# Reshaping a minibinder for a CHC2 zinc finger protein

The target is a CHC2 zinc finger domain-containing protein from Limosilactobacillus fermentum, or possibly one domain of it: MVKDNNYVEQLKGMLPQYLDILGVSTKRPFKCLNPNHMDKTPSMSFDAKDGRHVHCFGCGATLDIFDLIAVNELKSPVIDGPDGKPKVEYSFSEAYNKILQVFNVDAKPILKVNINSLKMNERAN

The starting design is a helical minibinder of 63 residues: NREKEIEKIIENLVHLFLAFDEYVADNGGKGSDDELLNEIKDKYPPEILERAKKKLAEVRAAQ

The site on the target includes a helical stretch around Val8 and a patch running from Tyr90 to Tyr96. The binder's first helix lays Leu16, Ala19, Phe20 and Tyr23 against this surface, which features the target's aromatic Phe92 and Tyr96. From the second helix, the binder's Glu39 hydrogen-bonds to the target's Ser91 and Ser93.

Every structure and every effect on binding here is computed, not measured. Each round makes its swaps in the best design so far, called the reference, and is compared with it.

## Round 1: Glu39 to Lys

Swapping Glu39 to Lys sends predicted binding sharply downward. In the reference, this helix 2 glutamate hydrogen-bonds to the target's Ser91 and Ser93 and to the backbone of Phe92 and Ser93. A carboxylate is well suited to accepting bonds from hydroxyls and backbone NH groups, whereas lysine's charged tip can only donate. That mismatch is the likely cause, though the variant has no reliable pose to inspect. Glu39 stays.

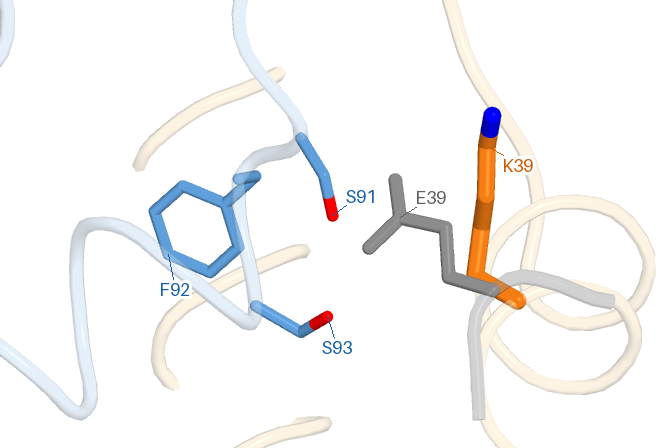
Binder Glu39 to Lys beside target Ser91, Phe92 and Ser93, with the old side chain in gray, the new one in orange and target residues in blue. The close-ups each come from a single predicted structure, whose polar contacts are dashed; the text follows the consensus of the predictions, so the two can differ.

## Round 2: Phe20 to Glu and Val59 to Tyr

With Phe20 to Glu and Val59 to Tyr, the reference is predicted to remain the better binder. Phe20, on helix 1, rests against the target's Phe92, while Val59, on helix 3, only grazes the target's Asn114. The variant cannot be placed with confidence. Putting a charge where two aromatic rings meet looks costly, but the bulkier tyrosine could also contribute. Neither swap is kept.

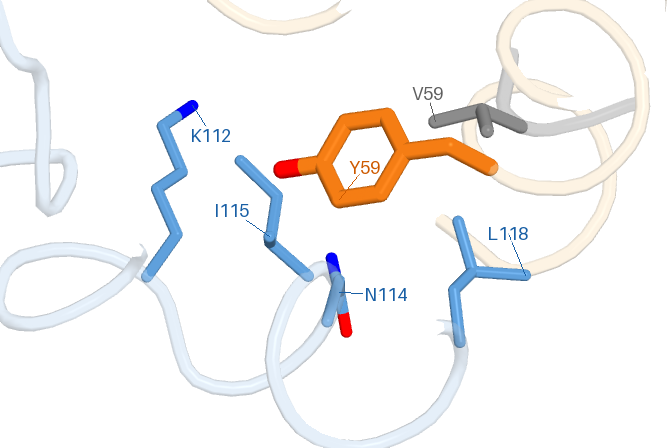
Binder Val59 to Tyr near target Lys112, Asn114, Ile115 and Leu118.

## Round 3: Phe20 to Leu and Glu39 to Phe

Introducing Phe20 to Leu and Glu39 to Phe lowers expected binding a great deal, and leaves the pose uncertain. Leucine is still hydrophobic but has no ring to offer the target's Phe92. Phenylalanine cannot make any of the glutamate's side-chain hydrogen bonds around the target's Ser91 and Ser93. Round 1 makes position 39 the stronger suspect, although the pair is tested and dropped together.

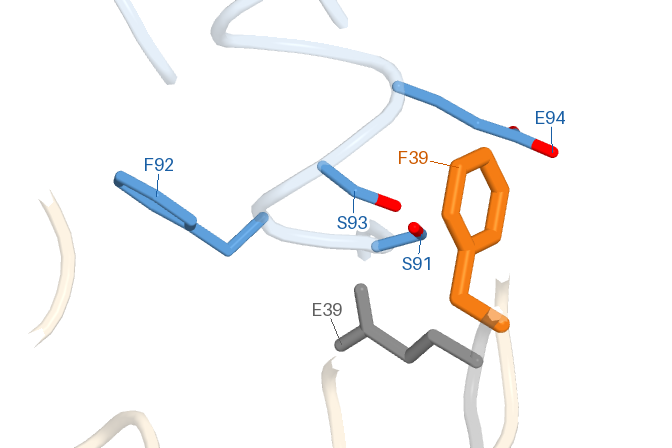
Binder Glu39 to Phe, laid onto the reference pose, with target Ser91, Phe92, Ser93 and Glu94.

## Round 4: Glu11 to Lys and Glu39 to Leu

Glu11 to Lys with Glu39 to Leu greatly weakens predicted affinity. The binder's Glu11, on helix 1, only brushes the target's Leu111, so reversing its charge has little direct contact to disturb. Leucine at 39 is close to glutamate in size but would leave the target's serines and backbone without their polar partner. That seems the likelier problem, though no dependable pose emerges. The reference stands.

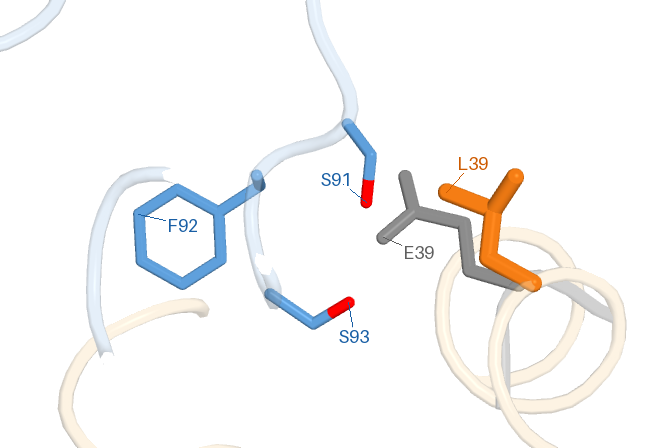
Binder Glu39 to Leu, laid onto the reference pose, with target Ser91, Phe92 and Ser93.

## Round 5: Glu22 to Pro

When Glu22 to Pro enters the reference, modelled binding weakens. Glu22 sits in helix 1, leaning on the target's Asn6 and Val8 and hydrogen-bonding to the Val8 backbone. Proline cannot make that bond, and it also tends to kink helices. With the variant's placement unresolved, either effect could be responsible. The glutamate is retained.

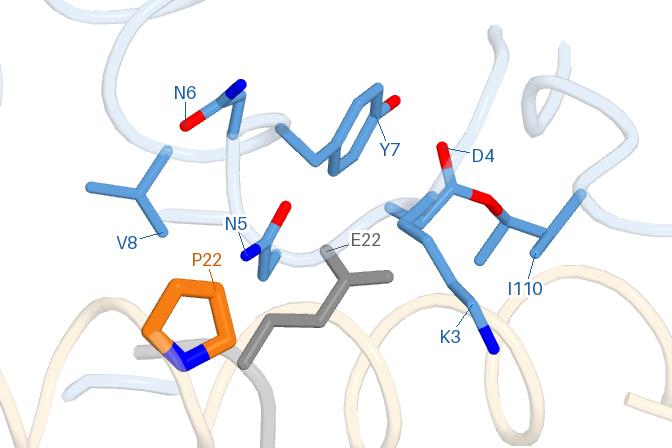
Binder Glu22 to Pro near target Asn6, Tyr7 and Val8.

## Round 6: Glu22 to Tyr and Glu39 to Trp

Here the binder takes Glu22 to Tyr and Glu39 to Trp, and its predicted affinity falls steeply. Both glutamates hydrogen-bond to target backbone, the first at Val8 and the second at Phe92 and Ser93. Large aromatic rings are probably poor substitutes in such polar spots. No convincing pose forms, the loss cannot be divided between the swaps, and both are discarded.

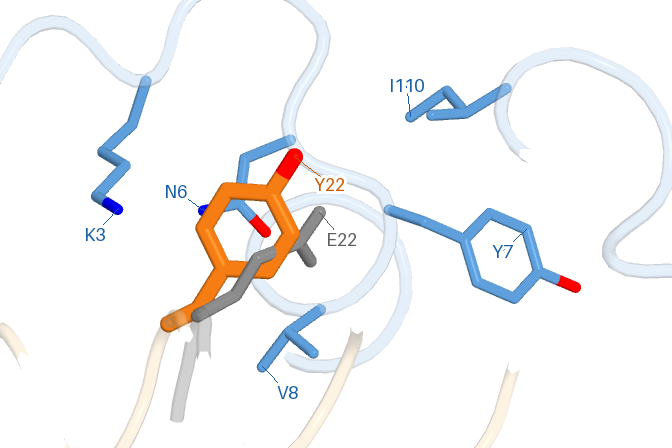
Binder Glu22 to Tyr, laid onto the reference pose, near target Asn6, Tyr7 and Val8.

## Round 7: Ala19 to Tyr and Lys55 to Gln

For Ala19 to Tyr with Lys55 to Gln, computed binding heads far downward. Ala19, on helix 1, tucks its methyl group against the target's Tyr96, while Lys55, on helix 3, has no lasting contact with the target. A tyrosine may simply be too large for the space at 19, although there is no trustworthy pose to show a clash. The reference is unchanged.

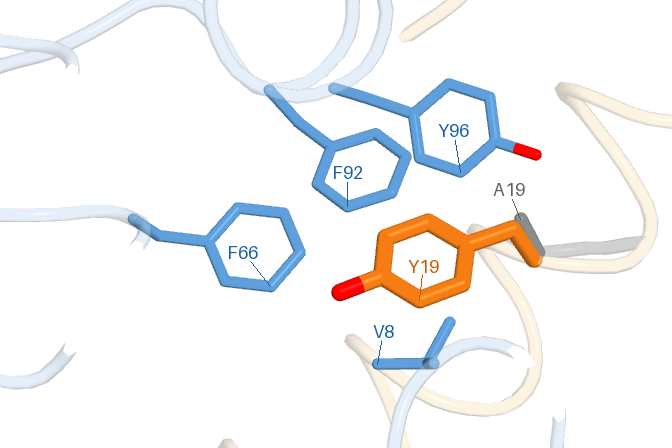
Binder Ala19 to Tyr, laid onto the reference pose, among target Val8, Phe66, Phe92 and Tyr96.

## Round 8: Leu16 to Lys

If Leu16 to Lys goes ahead, the reference is expected to bind better than the variant. This helix 1 leucine nestles against the target's Phe92, Ser93 and Tyr96. Lysine would bring a positive charge into a largely nonpolar contact, and the cost of taking that charge out of water may explain both the loss and the unsettled pose. The swap is dropped.

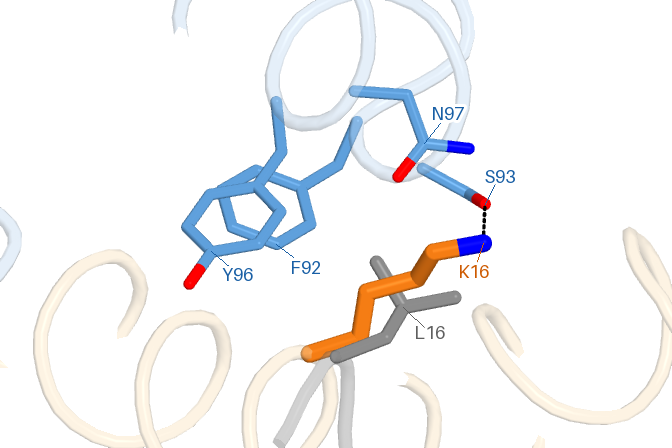
Binder Leu16 to Lys beside target Phe92, Ser93, Tyr96 and Asn97.

## Round 9: Glu5 to Leu and Phe20 to Tyr

Introducing Glu5 to Leu and Phe20 to Tyr raises predicted binding. Position 5, early in helix 1, makes no steady contact with the target before or after. Tyr20 lies against the target's Phe92 just as the phenylalanine did, preserving the aromatic pairing.

The pose shifts, bringing the binder's Ala19 onto the target's Tyr7 and its Gln63 onto the target's Lys3, while the binder's Tyr23 leaves the target's Phe66. The swapped residues' own contacts do not explain the gain, and neither can take sole credit. Both go into the new reference.

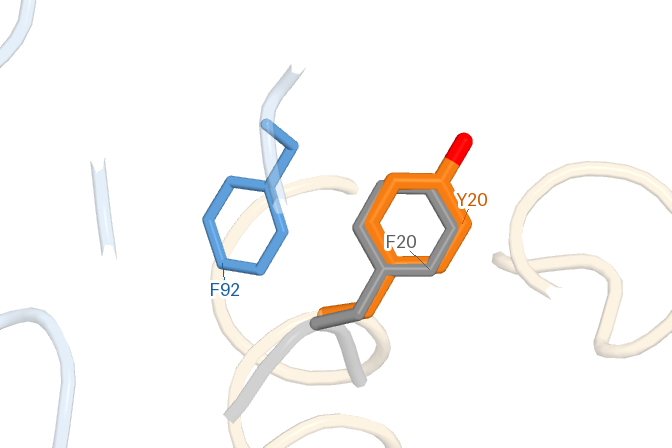
Binder Phe20 to Tyr next to target Phe92.

## Round 10: Leu18 to Gln and Tyr23 to Phe

Leu18 to Gln with Tyr23 to Phe severely weakens computed affinity. Both sit on helix 1. Leu18 covers the target's Tyr7, which the polar glutamine hardly reaches. Phe23 gives up the tyrosine's hydrogen bond to the target's Tyr90, but keeps its contacts with Val8 and Phe92 and now presses on Phe66 and Tyr90.

The binder also moves. Its Ile9 meets the target's Val113, its Tyr44 meets the target's Ile110, and its Gln63 leaves the target's Lys3. Either the lost packing or the lost hydrogen bond could account for the drop, and the pair is set aside.

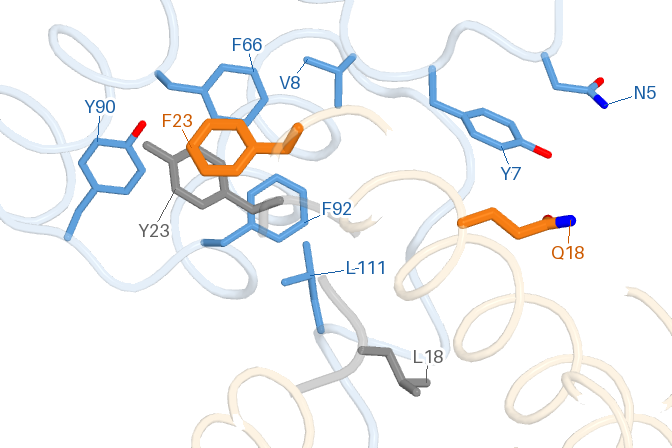
Binder Leu18 to Gln and Tyr23 to Phe with target Tyr7, Val8, Phe66, Tyr90 and Phe92.

## Round 11: Leu16 to Trp and Ala19 to Ile

When Leu16 to Trp and Ala19 to Ile are introduced, predicted binding is much weaker. These neighbors on the face of helix 1 both touch the target's Phe92 and Tyr96, with Leu16 also reaching Ser93 and Ala19 reaching Tyr7. The replacements are hydrophobic but considerably larger, so together they may overfill the space. No firm pose is available to check this, and neither is adopted.

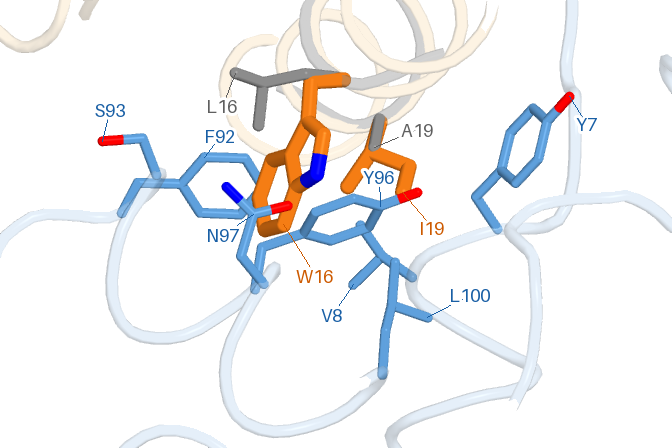
Binder Leu16 to Trp and Ala19 to Ile, laid onto the reference pose, near target Tyr7, Val8, Phe92, Ser93 and Tyr96.

## Round 12: Glu11 to Arg and Tyr20 to Thr

With Glu11 to Arg and Tyr20 to Thr, the binder's expected affinity falls a long way, and its pose becomes unclear. The binder's Glu11 has no consistent target contact in this reference, whereas Tyr20 rests on the target's Phe92. Threonine is short and probably cannot fill in for the ring. Every non-aromatic residue tried at 20 has been part of a predicted loss, though always alongside another swap. The reference holds.

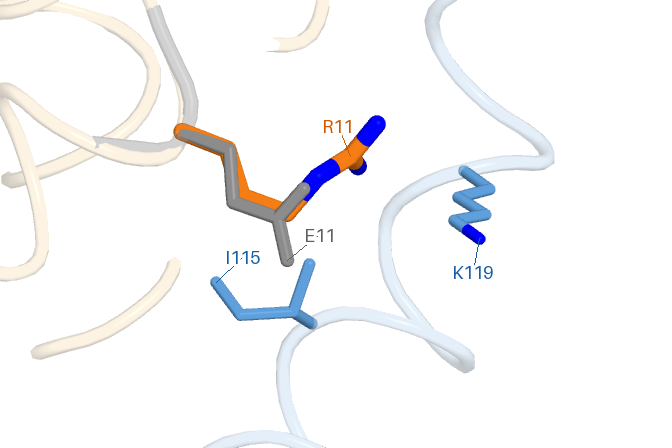
Binder Glu11 to Arg, laid onto the reference pose, near target Ile115 and Lys119.

## Round 13: Leu16 to Met and Ala19 to Val

Leu16 to Met with Ala19 to Val moves predicted binding upward. Val19 keeps alanine's contacts with the target's Tyr7, Phe92 and Tyr96, and extends to its Val8 and Leu11. Met16 stays against the target's Ser93 and Tyr96 and hydrogen-bonds to Tyr96 through its own backbone, though it comes off Phe92.

As the pose adjusts, the binder's His15 packs against and hydrogen-bonds to the target's Tyr96, and the binder's Tyr23 regains the target's Phe66. Binder Glu22 loses a bond to the target's Glu9 backbone, and binder Gln63 leaves target Lys3.

Set beside rounds 7 and 11, this suggests room for only modest growth, with valine filling a gap and flexible methionine adapting next to it. The pair shares the credit and forms the new reference.

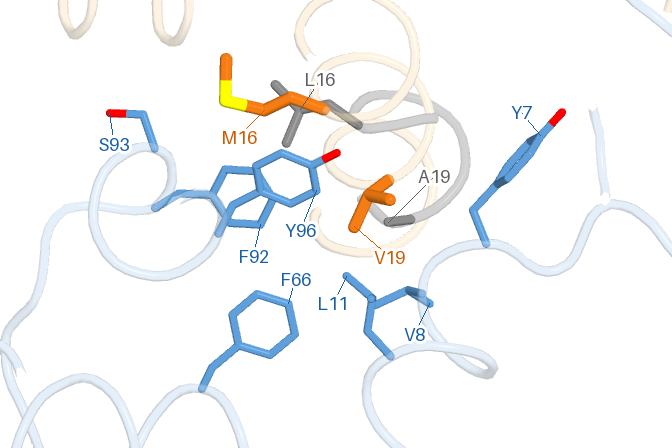
Binder Leu16 to Met and Ala19 to Val among target Tyr7, Val8, Leu11, Phe66, Phe92, Ser93 and Tyr96.

## Round 14: Gln63 to His

If Gln63 to His is made, the variant is predicted to roughly match the reference. Gln63, at the binder's tail end, hydrogen-bonds to the target's Tyr7. Histidine makes no stable contact, and the pose shifts. The bond seems dispensable, perhaps because a mobile chain end holds it only loosely. With nothing gained, glutamine stays.

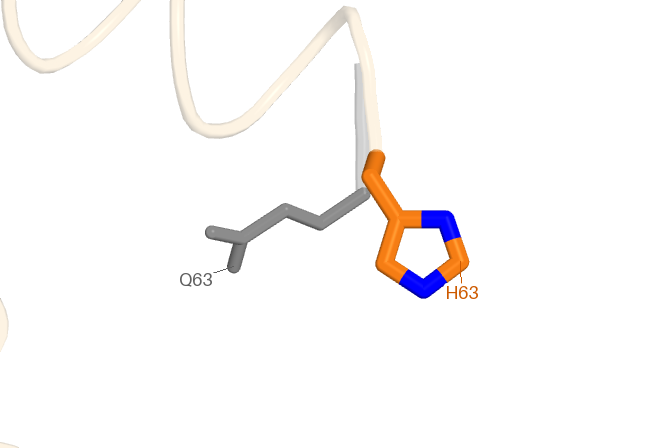
Binder Gln63 to His, with the old binder laid onto the new pose and no target residue close enough to draw.

## Round 15: Tyr23 to Phe

Introducing Tyr23 to Phe on its own raises modelled binding. The ring remains against the target's Val8, Phe66 and Phe92, and its hydrogen bond to the target's Tyr90 gives way to packing. This mostly aromatic pocket apparently suits a plain ring better than one carrying a hydroxyl.

The same swap was part of the large predicted loss in round 10. That now points toward Leu18 to Gln, with the caveat that the reference has changed in between. Phe23 is carried forward.

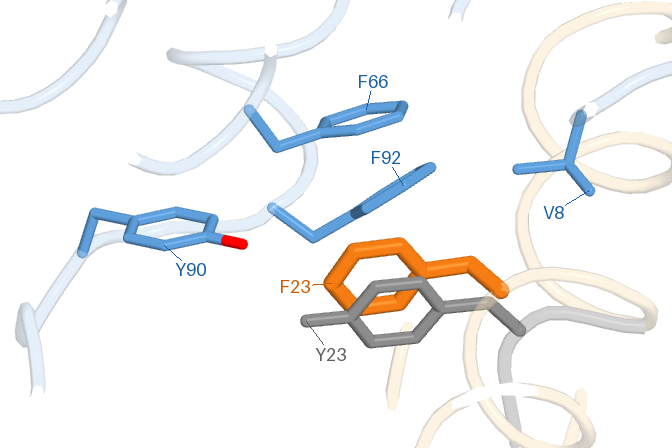
Binder Tyr23 to Phe surrounded by target Val8, Phe66, Tyr90 and Phe92.

## Round 16: Leu18 to Asn

Leu18 to Asn weakens predicted affinity drastically. Leucine lies against the target's Tyr7, and the shorter, polar asparagine loses steady contact altogether. The pose shifts, and other contacts along helix 1 disappear: the salt bridge from binder Lys8 to target Asp106, and both the backbone hydrogen bond of binder Asn12 and the packing of binder His15 with target Tyr96.

Together with round 10, this suggests that a hydrophobic side chain on the target's Tyr7 helps seat the whole helix. Leu18 remains.

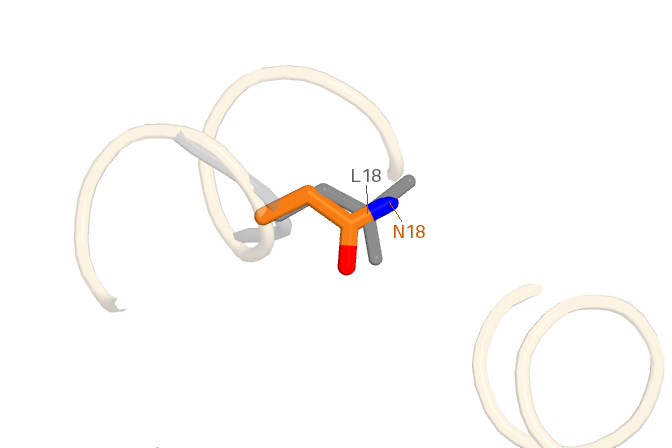
Binder Leu18 to Asn, with the old binder laid onto the new pose and no target residue close enough to draw.

## Round 17: Val14 to Ile and Leu36 to Phe

When Val14 to Ile and Leu36 to Phe go in, computed binding is greatly weakened. Ile14, on helix 1, reaches the target's Leu111, where valine had no regular contact. Phe36, on helix 2, keeps leucine's contact with the target's Phe92 and spreads onto Ser93.

Nearby, the binder's Lys43 gains a hydrogen bond to the target's Ser91, but the binder's Glu39 loses its bond to Ser93. The larger ring may be crowding the glutamate, although Ile14 cannot be cleared. Despite the added packing, both swaps are left behind.

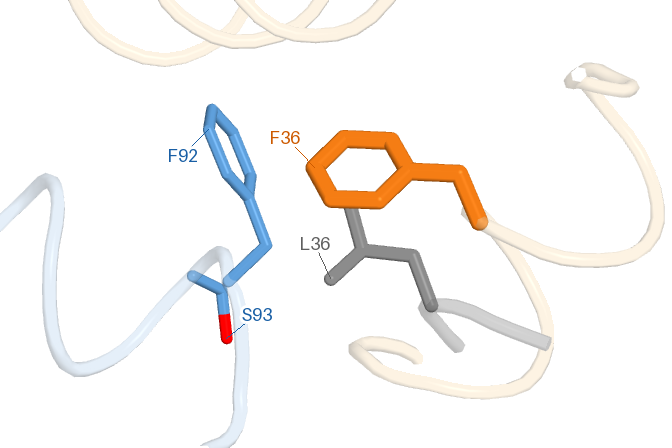
Binder Leu36 to Phe against target Phe92 and Ser93.

## Round 18: Leu36 to Ile and Ala62 to His

The binder takes Leu36 to Ile and Ala62 to His, and its predicted affinity holds about steady. Isoleucine meets the target's Phe92 as leucine did, and position 62, on helix 3, stays out of steady contact. In the shifted pose, binder Glu39 gains packing on target Ser93, binder Asn12 loses its bond to the target's Ala107 backbone, and binder Phe23 slips off target Tyr90. A similarly sized aliphatic residue seems tolerated at 36, but the reference is kept.

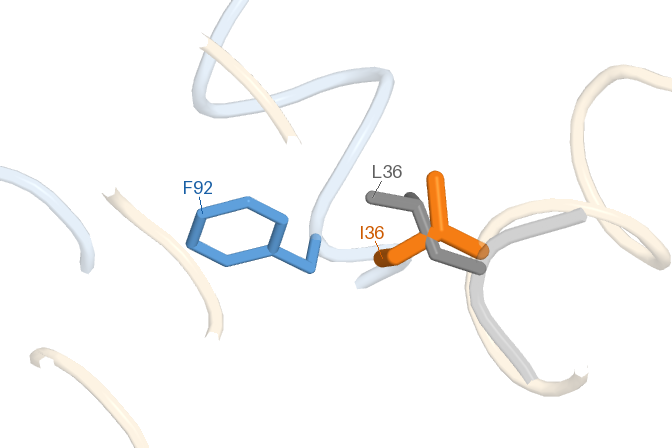
Binder Leu36 to Ile beside target Phe92, with the old binder laid onto the new pose.

## The resulting design

The best design overall is the one from round 15: NREKLIEKIIENLVHMFLVYDEFVADNGGKGSDDELLNEIKDKYPPEILERAKKKLAEVRAAQ

It carries Glu5 to Leu, Leu16 to Met, Ala19 to Val, Phe20 to Tyr and Tyr23 to Phe. It is predicted to bind far better than the starting design, and its interface is modelled with confidence.

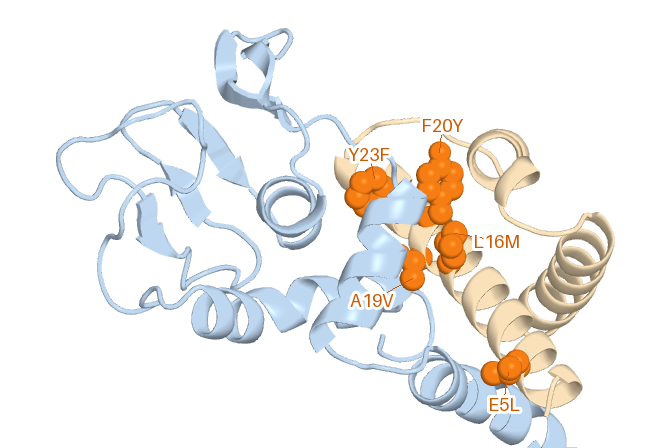
The whole final complex, with the target in pale blue, the binder in pale orange and the side chains that differ from the start as orange spheres.

## What this target wants from a binder

The predictions favor a closely fitted hydrophobic face on helix 1. That means leucine at 18 against the target's Tyr7, an aromatic ring at 20 against its Phe92, and phenylalanine at 23 among its Val8, Phe66, Tyr90 and Phe92. Around the target's Tyr96, they favor methionine at 16 paired with valine at 19, with the binder's His15 alongside. On helix 2, leucine or isoleucine suits position 36.

They also favor keeping the polar anchors. The clearest is the binder's Glu39, bonded to the target's Ser91 to Ser93 stretch, since every variant without it is predicted to bind far worse. The binder's Glu22 appears to play a similar part at the target's Asn6 to Val8 backbone. Salt bridges from binder Lys8, Asp26 and Lys43 to target Asp106, Lys12 and Glu94, respectively, line the edges but are untested, while the binder's last two residues look tolerant of change.

The predictions argue against lysine at 16, polar side chains at 18, proline at 22 and the replacements tried at 39. Less firmly, since these swaps came in pairs, they discourage removing the ring at 20 or forcing large rings into 16, 19 or 36.